# An antibody against a HicB-like antitoxin

The target is a bacterial HicB-like antitoxin domain-containing protein.

Target sequence: MEIDFTTQIWKEGKMYVSYAKELDVSSCGKTIKEAKKNLIEAVECFLETAEEMGTLDQILEEAGFMKKRNVWKSPQVISMEKTRIAIPG

Starting antibody Fv, numbered sequentially along each chain: VH: EVQLVESGAEVVKPGASVKMSCKASGYTFTSYNMHWIKQTPGQGLEWIGAIHPRTGFTSYTQKFKVKATLTSDKSSSTAYMQLSSLTSEDSAVYFCARFFKGADEFGLYWGQGTSVTVSS VL: DIVMTQSPASLTVSLGQRATISCRASKSLIGKSEKQIHWYQQRPGQPPKLLIYLVSKLASGVPARFNGSGSGTDFTLNIHPVEEEDAATYYCQHNTGLLLTFGSGTKLEIK

Structure prediction before any mutation:
């Protein structure tokens, strides 16, 4: 069974933070590569635990995934943008 | 046969810490979370949290985030729970437990429990 | 978080009669979450033992006189006919996400 998810990475101080958006799971590393690797491990553990507890389907459905036989598809991402506005006042 | 064998009863003073153990056998220790549950007469069963031995990943109920620390040792197939800053409210029986998913059943299988008495 | 409330806290039932134990969720359980209700039996001096899983399925070796049912916020464990060996405390338990919650427990006594 396969699943996809959106990965976001940004820098905080000397560390890179990685985030699996649809699953609300994060990790970090000293390099981008390490942050990605650690995130994948964290997501795998998260999914294994949810399966073990019988709540995997619940979690994925609540996160907007759609089950199609043996494949969980993440919500469609239409756009990602940086938007700038002035703080009122 | 799956077995979870917990460490023996503890009598400790307020303010101290205690560390208890849960030795697992009969399954691949690193493939399943170990859960910890507190039992008191007034509050029944309360889930404390869980640790995944392969990764060290822990999760805790908010109430126990500061009180409890879960660790494990893969080489001995043993999970540990340490309770800190003990008060009389921490006097309880503490269980380790593991989820099993088989052909005919799904649920927790429990150790025998560790009794902790906090006495002034 | 979901709180599971059991009633009654204690129950005394004559041998051969029906015992009914209720478990109420603080929020309506929907979809697959509704199926994550489990029941445990704890005899004095023993750890809890799985009795019923996924609302209504009997664990291995559990006699047919135990019956689980329910949906939404209201879940029920029935024991009929009650036998001497059923004297125990019963707990409902719910899984949500990676969290476990237990009911407050119901002590069953046989007279």
């Amino acid at each position: 069974m396969e699943i996809d998810f959106t990965t976001q990475i940004w820098k905080e101080g000397k560390m890179y933070v990685s985030y699996a958006k649809e699953l609300d799971v994060s990790s970090c590393g000293k390099t981008i590569k390490e942050a990605k690797k650690n995130l994948i491990e964290a997501v795998e553990c998260f999914l294994e635990t949810a399966e073990e507890m019988g709540t995997l389907d619940q979690i994925l459905e609540e996160a907007g995934f759609m089950k199609k036989r043996n494949v969980w598809k993440s919500p469609q991402v239409i756009s990602m943008e940086k938007t700038r506005i002035a703080i009122p006042g | 046969e799956v077995q979870l064998v917990e460490s023996g009863a503890e009598v400790v003073k307020p303010g101290a810490s205690v560390k208890m153990s849960c030795k697992a056998s009969g399954y691949t220790f690193t493939s399943y979370n170990m859960h910890w549950i507190k039992q008191t007469p007034g509050q029944g069963l309360e889930w404390i949290g869980a640790i995944h031995p392969r990764t060290g990943f822990t999760s805790y109920t908010q109430k126990f985030k500061v009180k409890a620390t879960l660790t494990s040792d893969k080489s001995s197939s043993t999970a540990y729970m340490q309770l800190s800053s003990l008060t009389s409210e921490d006097s309880a029986v503490y269980f380790c437990a593991r989820f099993f998913k088989g052909a005919d059943e799904f649920g927790l299988y429990w150790g025998q429990g560790t009794s902790v008495t906090v006495s002034s | 978080d979901i709180v599971m409330t059991q009633s009654p806290a204690s129950l005394t039932v004559s041998l051969g009669q029906r015992a009914t134990i209720s478990c109420r969720a603080s929020k309506s359980l929907i979809g697959k979450s509704e199926k994550q209700i489990h029941w445990y039996q704890q005899r004095p001096g023993q750890p809890p033992k799985l009795l019923i899983y996924l609302v209504s399925k009997l664990a291995s070796g559990v006699p047919a006189r135990f019956n689980g049912s329910g949906s939404g916020t209201d879940f029920t464990l029935n024991i009929h006919p009650v036998e001497e060996e059923d004297a125990a405390t019963y707990y409902c338990q719910h899984n949500t996400g990676l969290l476990l919650t237990f009911g407050s427990g119901t002590k069953l006594e046989i007279k």

Every structure and binding outcome here is a computed prediction, with no experiment behind it.

## CDR-H2 and the light-chain loops

Which direction does binding move with VH F57V? Nowhere much: the prediction stays flat. In CDR-H2, phenylalanine packs against target A42 and C45, while the shorter valine reaches only C45. The ring seems dispensable, but the starting sequence remains the working design.

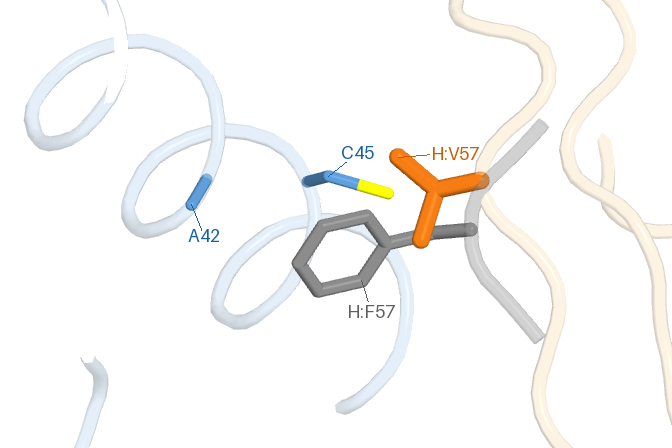
VH F57V beside target A42 and C45, with the old side chain gray, the new one orange and the target blue. These views use one predicted model apiece and draw its polar contacts as dashes; the description keeps to bonds found in a majority of the models.

Is VL K32R/L98I a neutral change? No, it is predicted to help, and it becomes the working design. In CDR-L1, lysine forms a salt bridge with target D57. Arginine pairs with E61 and E62 instead and lies along D57 and Q58, although VL S33 loses its contact with Q58. In CDR-L3, isoleucine keeps leucine's hold on target F46, T49 and A50 but lets go of M53. Arginine's broad charged tip may suit this acidic stretch, though the replacements arrive together.

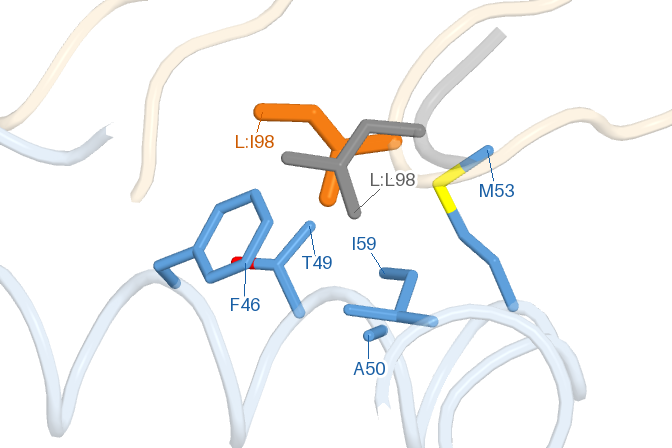
VL L98I with target F46, T49, A50, M53 and I59.

What does VH Y32V/VL Q36G do to affinity? It sharply reduces predicted affinity, leaving no reliable binding pose. The CDR-H1 tyrosine rests against target E52, and the CDR-L1 glutamine hydrogen-bonds to the backbone of target G54. Valine has less reach and glycine has no side chain to make that bond, so either could be responsible.

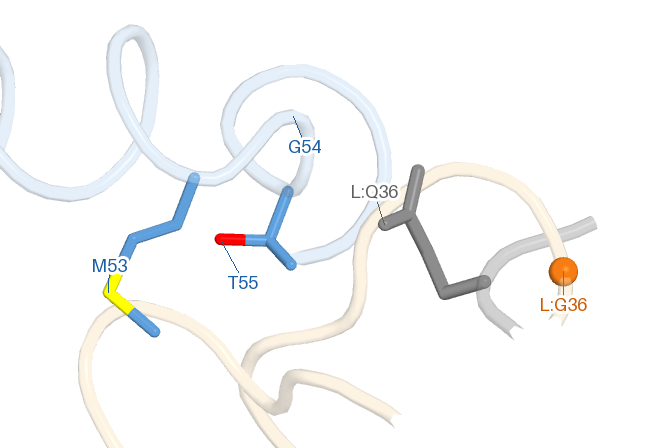
VL Q36G, laid onto the earlier pose, near target M53, G54 and T55.

Is VH F57Y with VL N95F/G97I affinity-enhancing, affinity-reducing or neutral? Strongly affinity-reducing in the model, which cannot place the antibody with confidence. In the working design, VL N95 hydrogen-bonds to the backbone of target M53, and the backbone of VL G97 bonds to target T55. Phenylalanine cannot replace asparagine's bond, and both replacements add bulk to CDR-L3. The tyrosine also adds a hydroxyl near target E41, A42 and C45, so the blame cannot be divided.

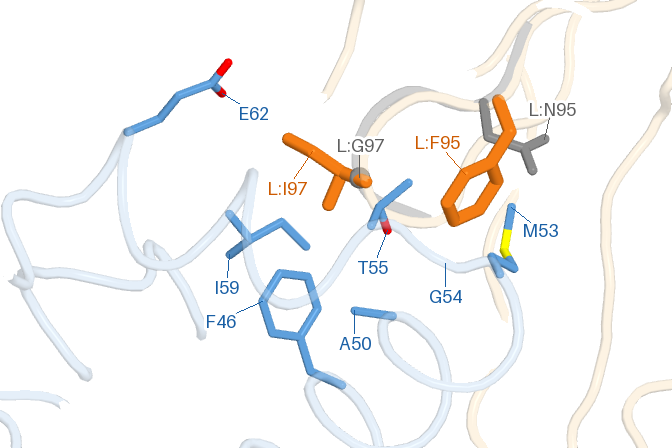
VL G97I/N95F, laid onto the earlier pose, near target F46, M53, G54, T55 and I59.

## The heavy-chain loops and CDR-L1

How does VH F99L/VL R32K change affinity? It probably lowers it, and the modelled pose becomes uncertain. The design gives up a CDR-H3 ring against target M53, along with the arginine that pairs with target E61 and E62. Lysine was compatible with a defined pose at the start, which casts some suspicion on the leucine without isolating it.

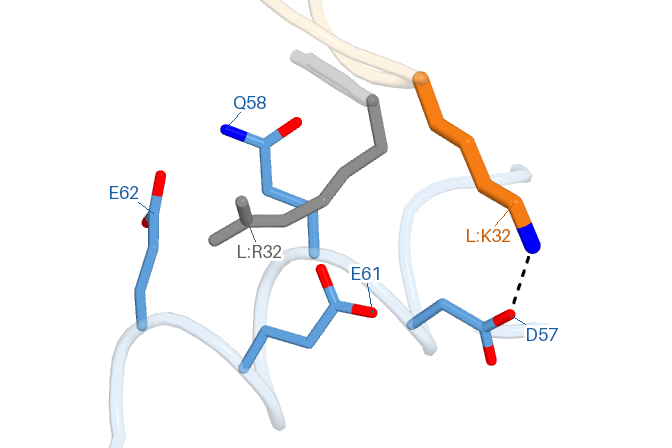
VL R32K with target D57, Q58, E61 and E62.

True or false: would VH N33L/R54F favor binding over the working design? False: it is predicted to disfavor binding heavily, with no dependable pose. VH N33 hydrogen-bonds to target T49 and E52, and VH R54 forms a salt bridge with target E48. Hydrophobic side chains can do neither job, and they may leave those polar groups without partners.

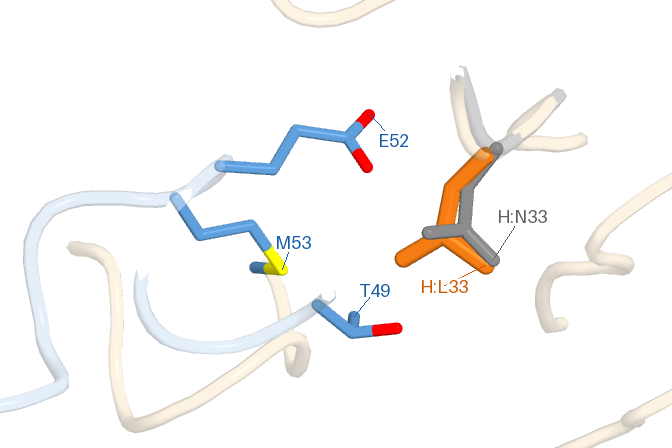
VH N33L, laid onto the earlier pose, near target T49, E52 and M53.

Which direction does binding move with VH N33S? Upward, by prediction, and this becomes the working design. Serine gives up asparagine's side-chain bond to target E52 but keeps the backbone bond, and it both bonds to and nestles against target T49. New packing appears elsewhere: VH T55 on target E41, VH F57 on F46 and VL I98 on M53. A smaller residue may let the surfaces settle closer.

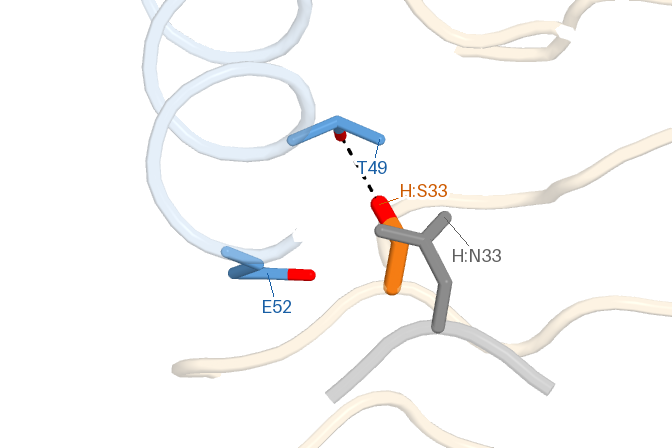
VH N33S with target T49 and E52.

Is VH S33A neutral as far as binding goes? Yes, the prediction hardly changes, and serine stays. Alanine keeps the packing on target T49 and the backbone bond to E52. The hydrogen bond to T49 disappears, as does one between VH H52 and target E48. Small size therefore seems to matter more here than the hydroxyl.

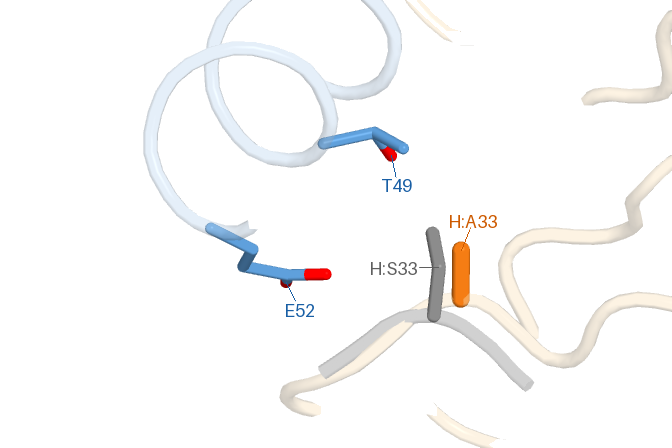
VH S33A with target T49 and E52.

What does VH R54K/F99Y/F106H do to affinity? It leaves predicted affinity about where it is, so the working design stands. Arginine pairs with target E44 and E48, whereas lysine keeps the E48 bridge and leans on C45. Tyrosine covers target E52 and M53 as phenylalanine does, while histidine at VH 106 loses the contact with M53. Keeping the charge and the ring at VH 99 appears to be enough.

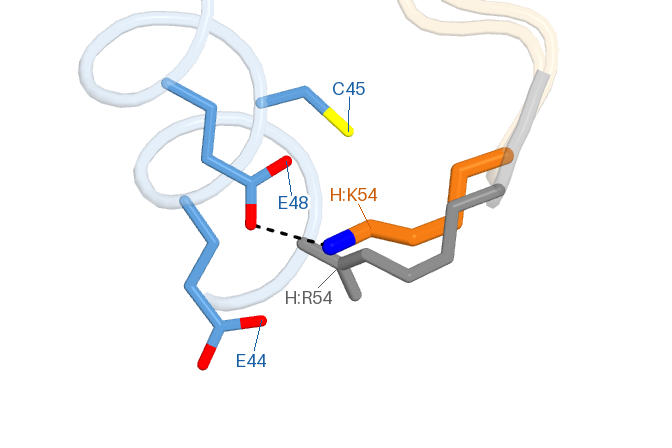
VH R54K with target E44, C45 and E48.

Does VH R54G count as affinity-enhancing, affinity-reducing or neutral? Affinity-reducing, by a wide predicted margin, and no trustworthy pose remains. Glycine removes the salt bridges to target E44 and E48 and may also loosen CDR-H2. Since lysine is tolerated, a long, positive side chain looks like the requirement.

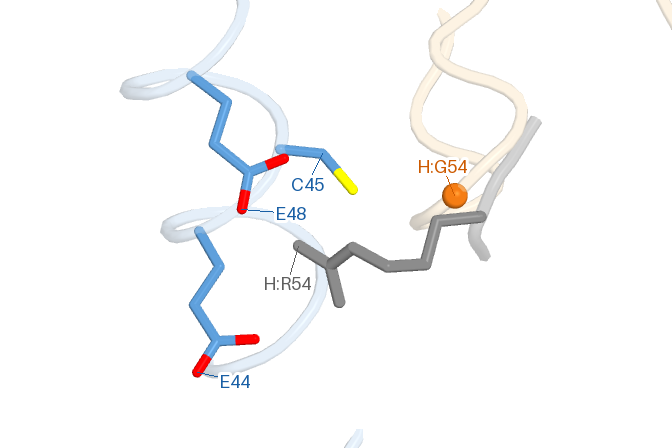
VH R54G, laid onto the earlier pose, near target E44, C45 and E48.

## CDR-L3 and the heavy-chain contacts

How does VH F57N/VL G97L change affinity? It probably lowers it a great deal, and the model finds no convincing pose. Asparagine replaces a ring that packs on target A42, C45 and F46. Leucine adds bulk where glycine's backbone bonds to target T55. Lost packing or crowding could be the cause, but without a pose neither can be checked.

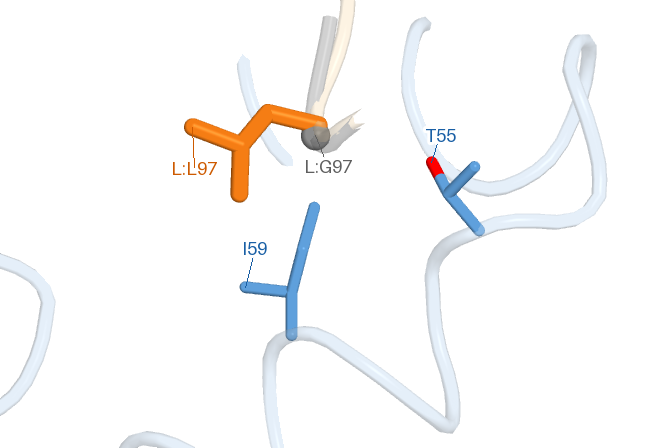
VL G97L with target T55 and I59.

True or false: would VL I98L favor binding over the working design? False: predicted binding is essentially unaffected, and isoleucine stays. Both residues cover target F46, T49, A50 and M53, and new hydrogen bonds from VL S33 and VL T96 to target Q58 bring no clear benefit. This largely hydrophobic patch accepts either shape, hinting that the earlier K32R/L98I gain owes more to the arginine.

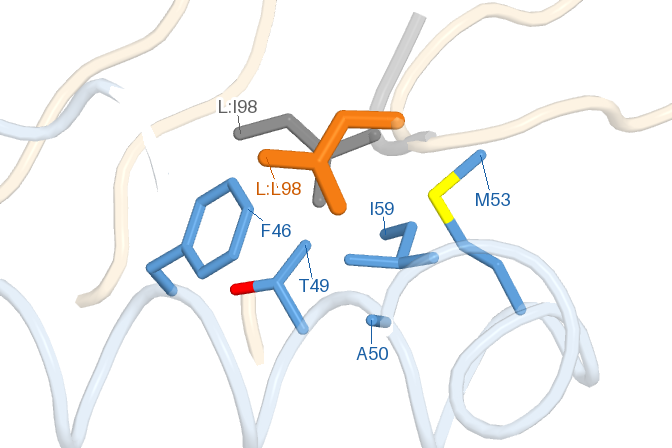
VL I98L with target F46, T49, A50, M53 and I59.

Which direction does binding move with VH S31M/Y32M? Downward, in the prediction. VH 31 only grazes target E52 as either residue, and methionine at VH 32 packs on E52 as tyrosine does. Elsewhere, VH K101 loses its salt bridge to target E51, while VL R32 gains bridges to D57 and E61. A flexible chain may support CDR-H1 less well than a ring, but the contacts give no clear explanation.

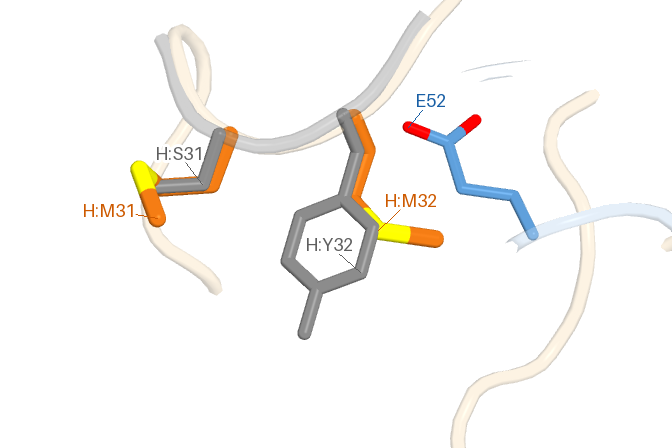
VH S31M/Y32M with target E52.

Is VH T55A/F57N with VL G97L a neutral change? No, it is predicted to be beneficial, and all three replacements enter the working design. VH A55 adds target A42 to threonine's contacts with E41 and C45, while VH N57 only brushes the surface that phenylalanine covered. VL L97 keeps the backbone bond to target T55, adds one to Q58, and packs on Q58 and I59. Around them, VH R54 reaches target E41, VL T96 bonds to Q58 and VL I98 meets I59.

Only VH T55A separates this design from the much poorer VH F57N/VL G97L, so alanine makes the difference in this combination. Perhaps trimming threonine lets CDR-H2 sit closer to the target helix, in a pose that accommodates the leucine.

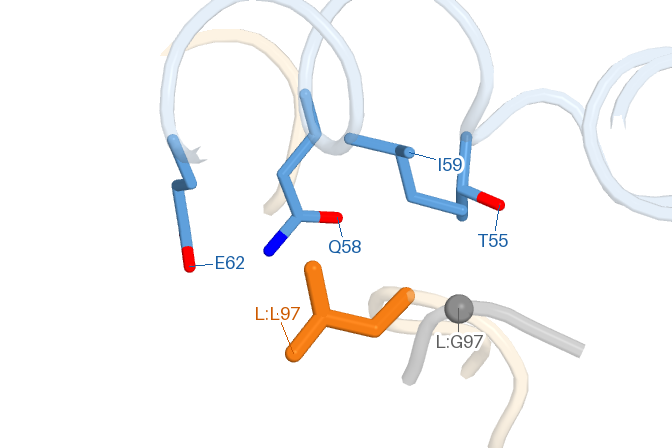
VL G97L with target T55, Q58, I59 and E62.

## CDR-H3, CDR-H1 and CDR-L3

What does VH F106V do to affinity? It leaves predicted affinity much the same, and phenylalanine stays. The ring now only skims target E51 and E52, and valine is similarly marginal beside E52 and M53. As the histidine design also suggests, little seems to depend on this side chain.

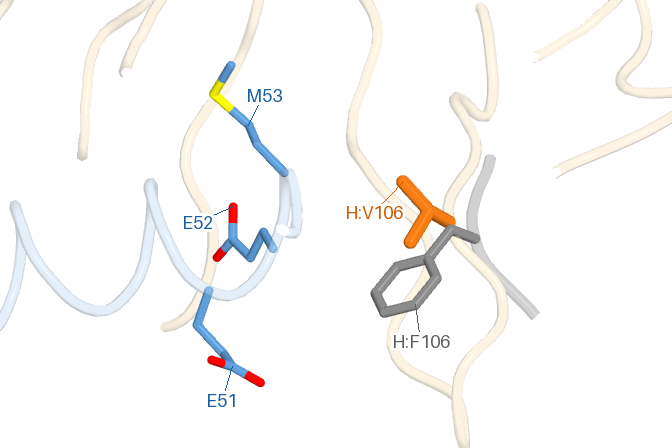
VH F106V with target E51, E52 and M53.

Is VH Y32N/VL L97H affinity-enhancing, affinity-reducing or neutral? Affinity-reducing, according to the model, so neither replacement is kept. Asparagine adds a hydrogen bond to target E52. Histidine keeps the backbone bonds and the contact with target I59 and bonds to E62, but it stops packing on Q58. VL R32 gains contact with target E61, while VH H35 loses M53. Exposed hydrogen bonds compete with water and may not repay the lost packing, though either replacement could be at fault.

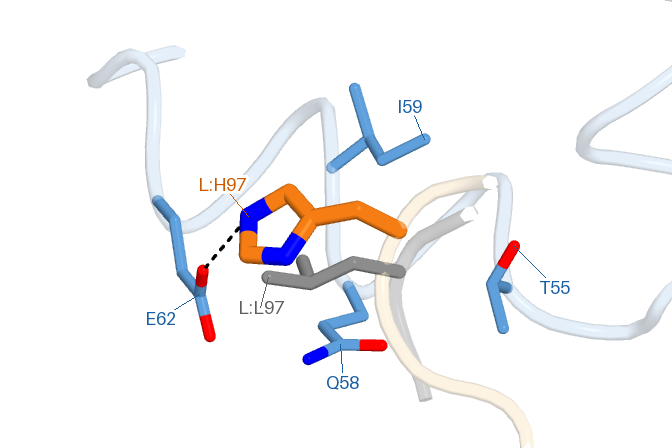
VL L97H with target T55, Q58, I59 and E62.

## The whole interface

The best design carries VH N33S/T55A/F57N and VL K32R/G97L/L98I. It is predicted to bind far better than the start, with a confidently modelled interface.

Final sequence: VH: EVQLVESGAEVVKPGASVKMSCKASGYTFTSYSMHWIKQTPGQGLEWIGAIHPRAGNTSYTQKFKVKATLTSDKSSSTAYMQLSSLTSEDSAVYFCARFFKGADEFGLYWGQGTSVTVSS VL: DIVMTQSPASLTVSLGQRATISCRASKSLIGRSEKQIHWYQQRPGQPPKLLIYLVSKLASGVPARFNGSGSGTDFTLNIHPVEEEDAATYYCQHNTLILLTFGSGTKLEIK

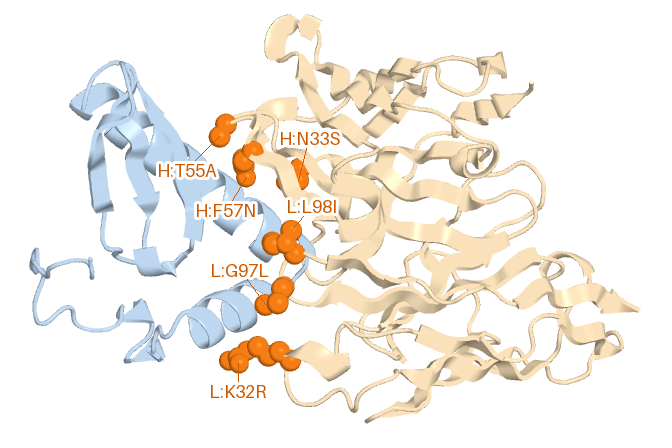
The final complex, with the target pale blue, the antibody pale orange and side chains that differ from the start as orange spheres.

The predictions favor positive charge facing the target's acidic residues: arginine or lysine at VH 54 for E48, and probably arginine at VL 32 for the stretch from D57 to E62. They favor small residues against the target helix, with serine or alanine at VH 33 and, alongside VH N57 and VL L97, alanine at VH 55.

Hydrophobic packing comes from isoleucine or leucine at VL 98, over target F46, A50 and M53, and from leucine at VL 97, against I59. Rings at VH 32 and VH 99 look worth keeping, as do VL Q36 and VL N95, which bond to the target backbone, though these are only ever replaced in combination. VH 57 and VH 106 are more forgiving.

The predictions argue against stripping the charge from VH 54, replacing polar anchors with hydrophobic bulk, and enlarging VL 97 while threonine remains at VH 55.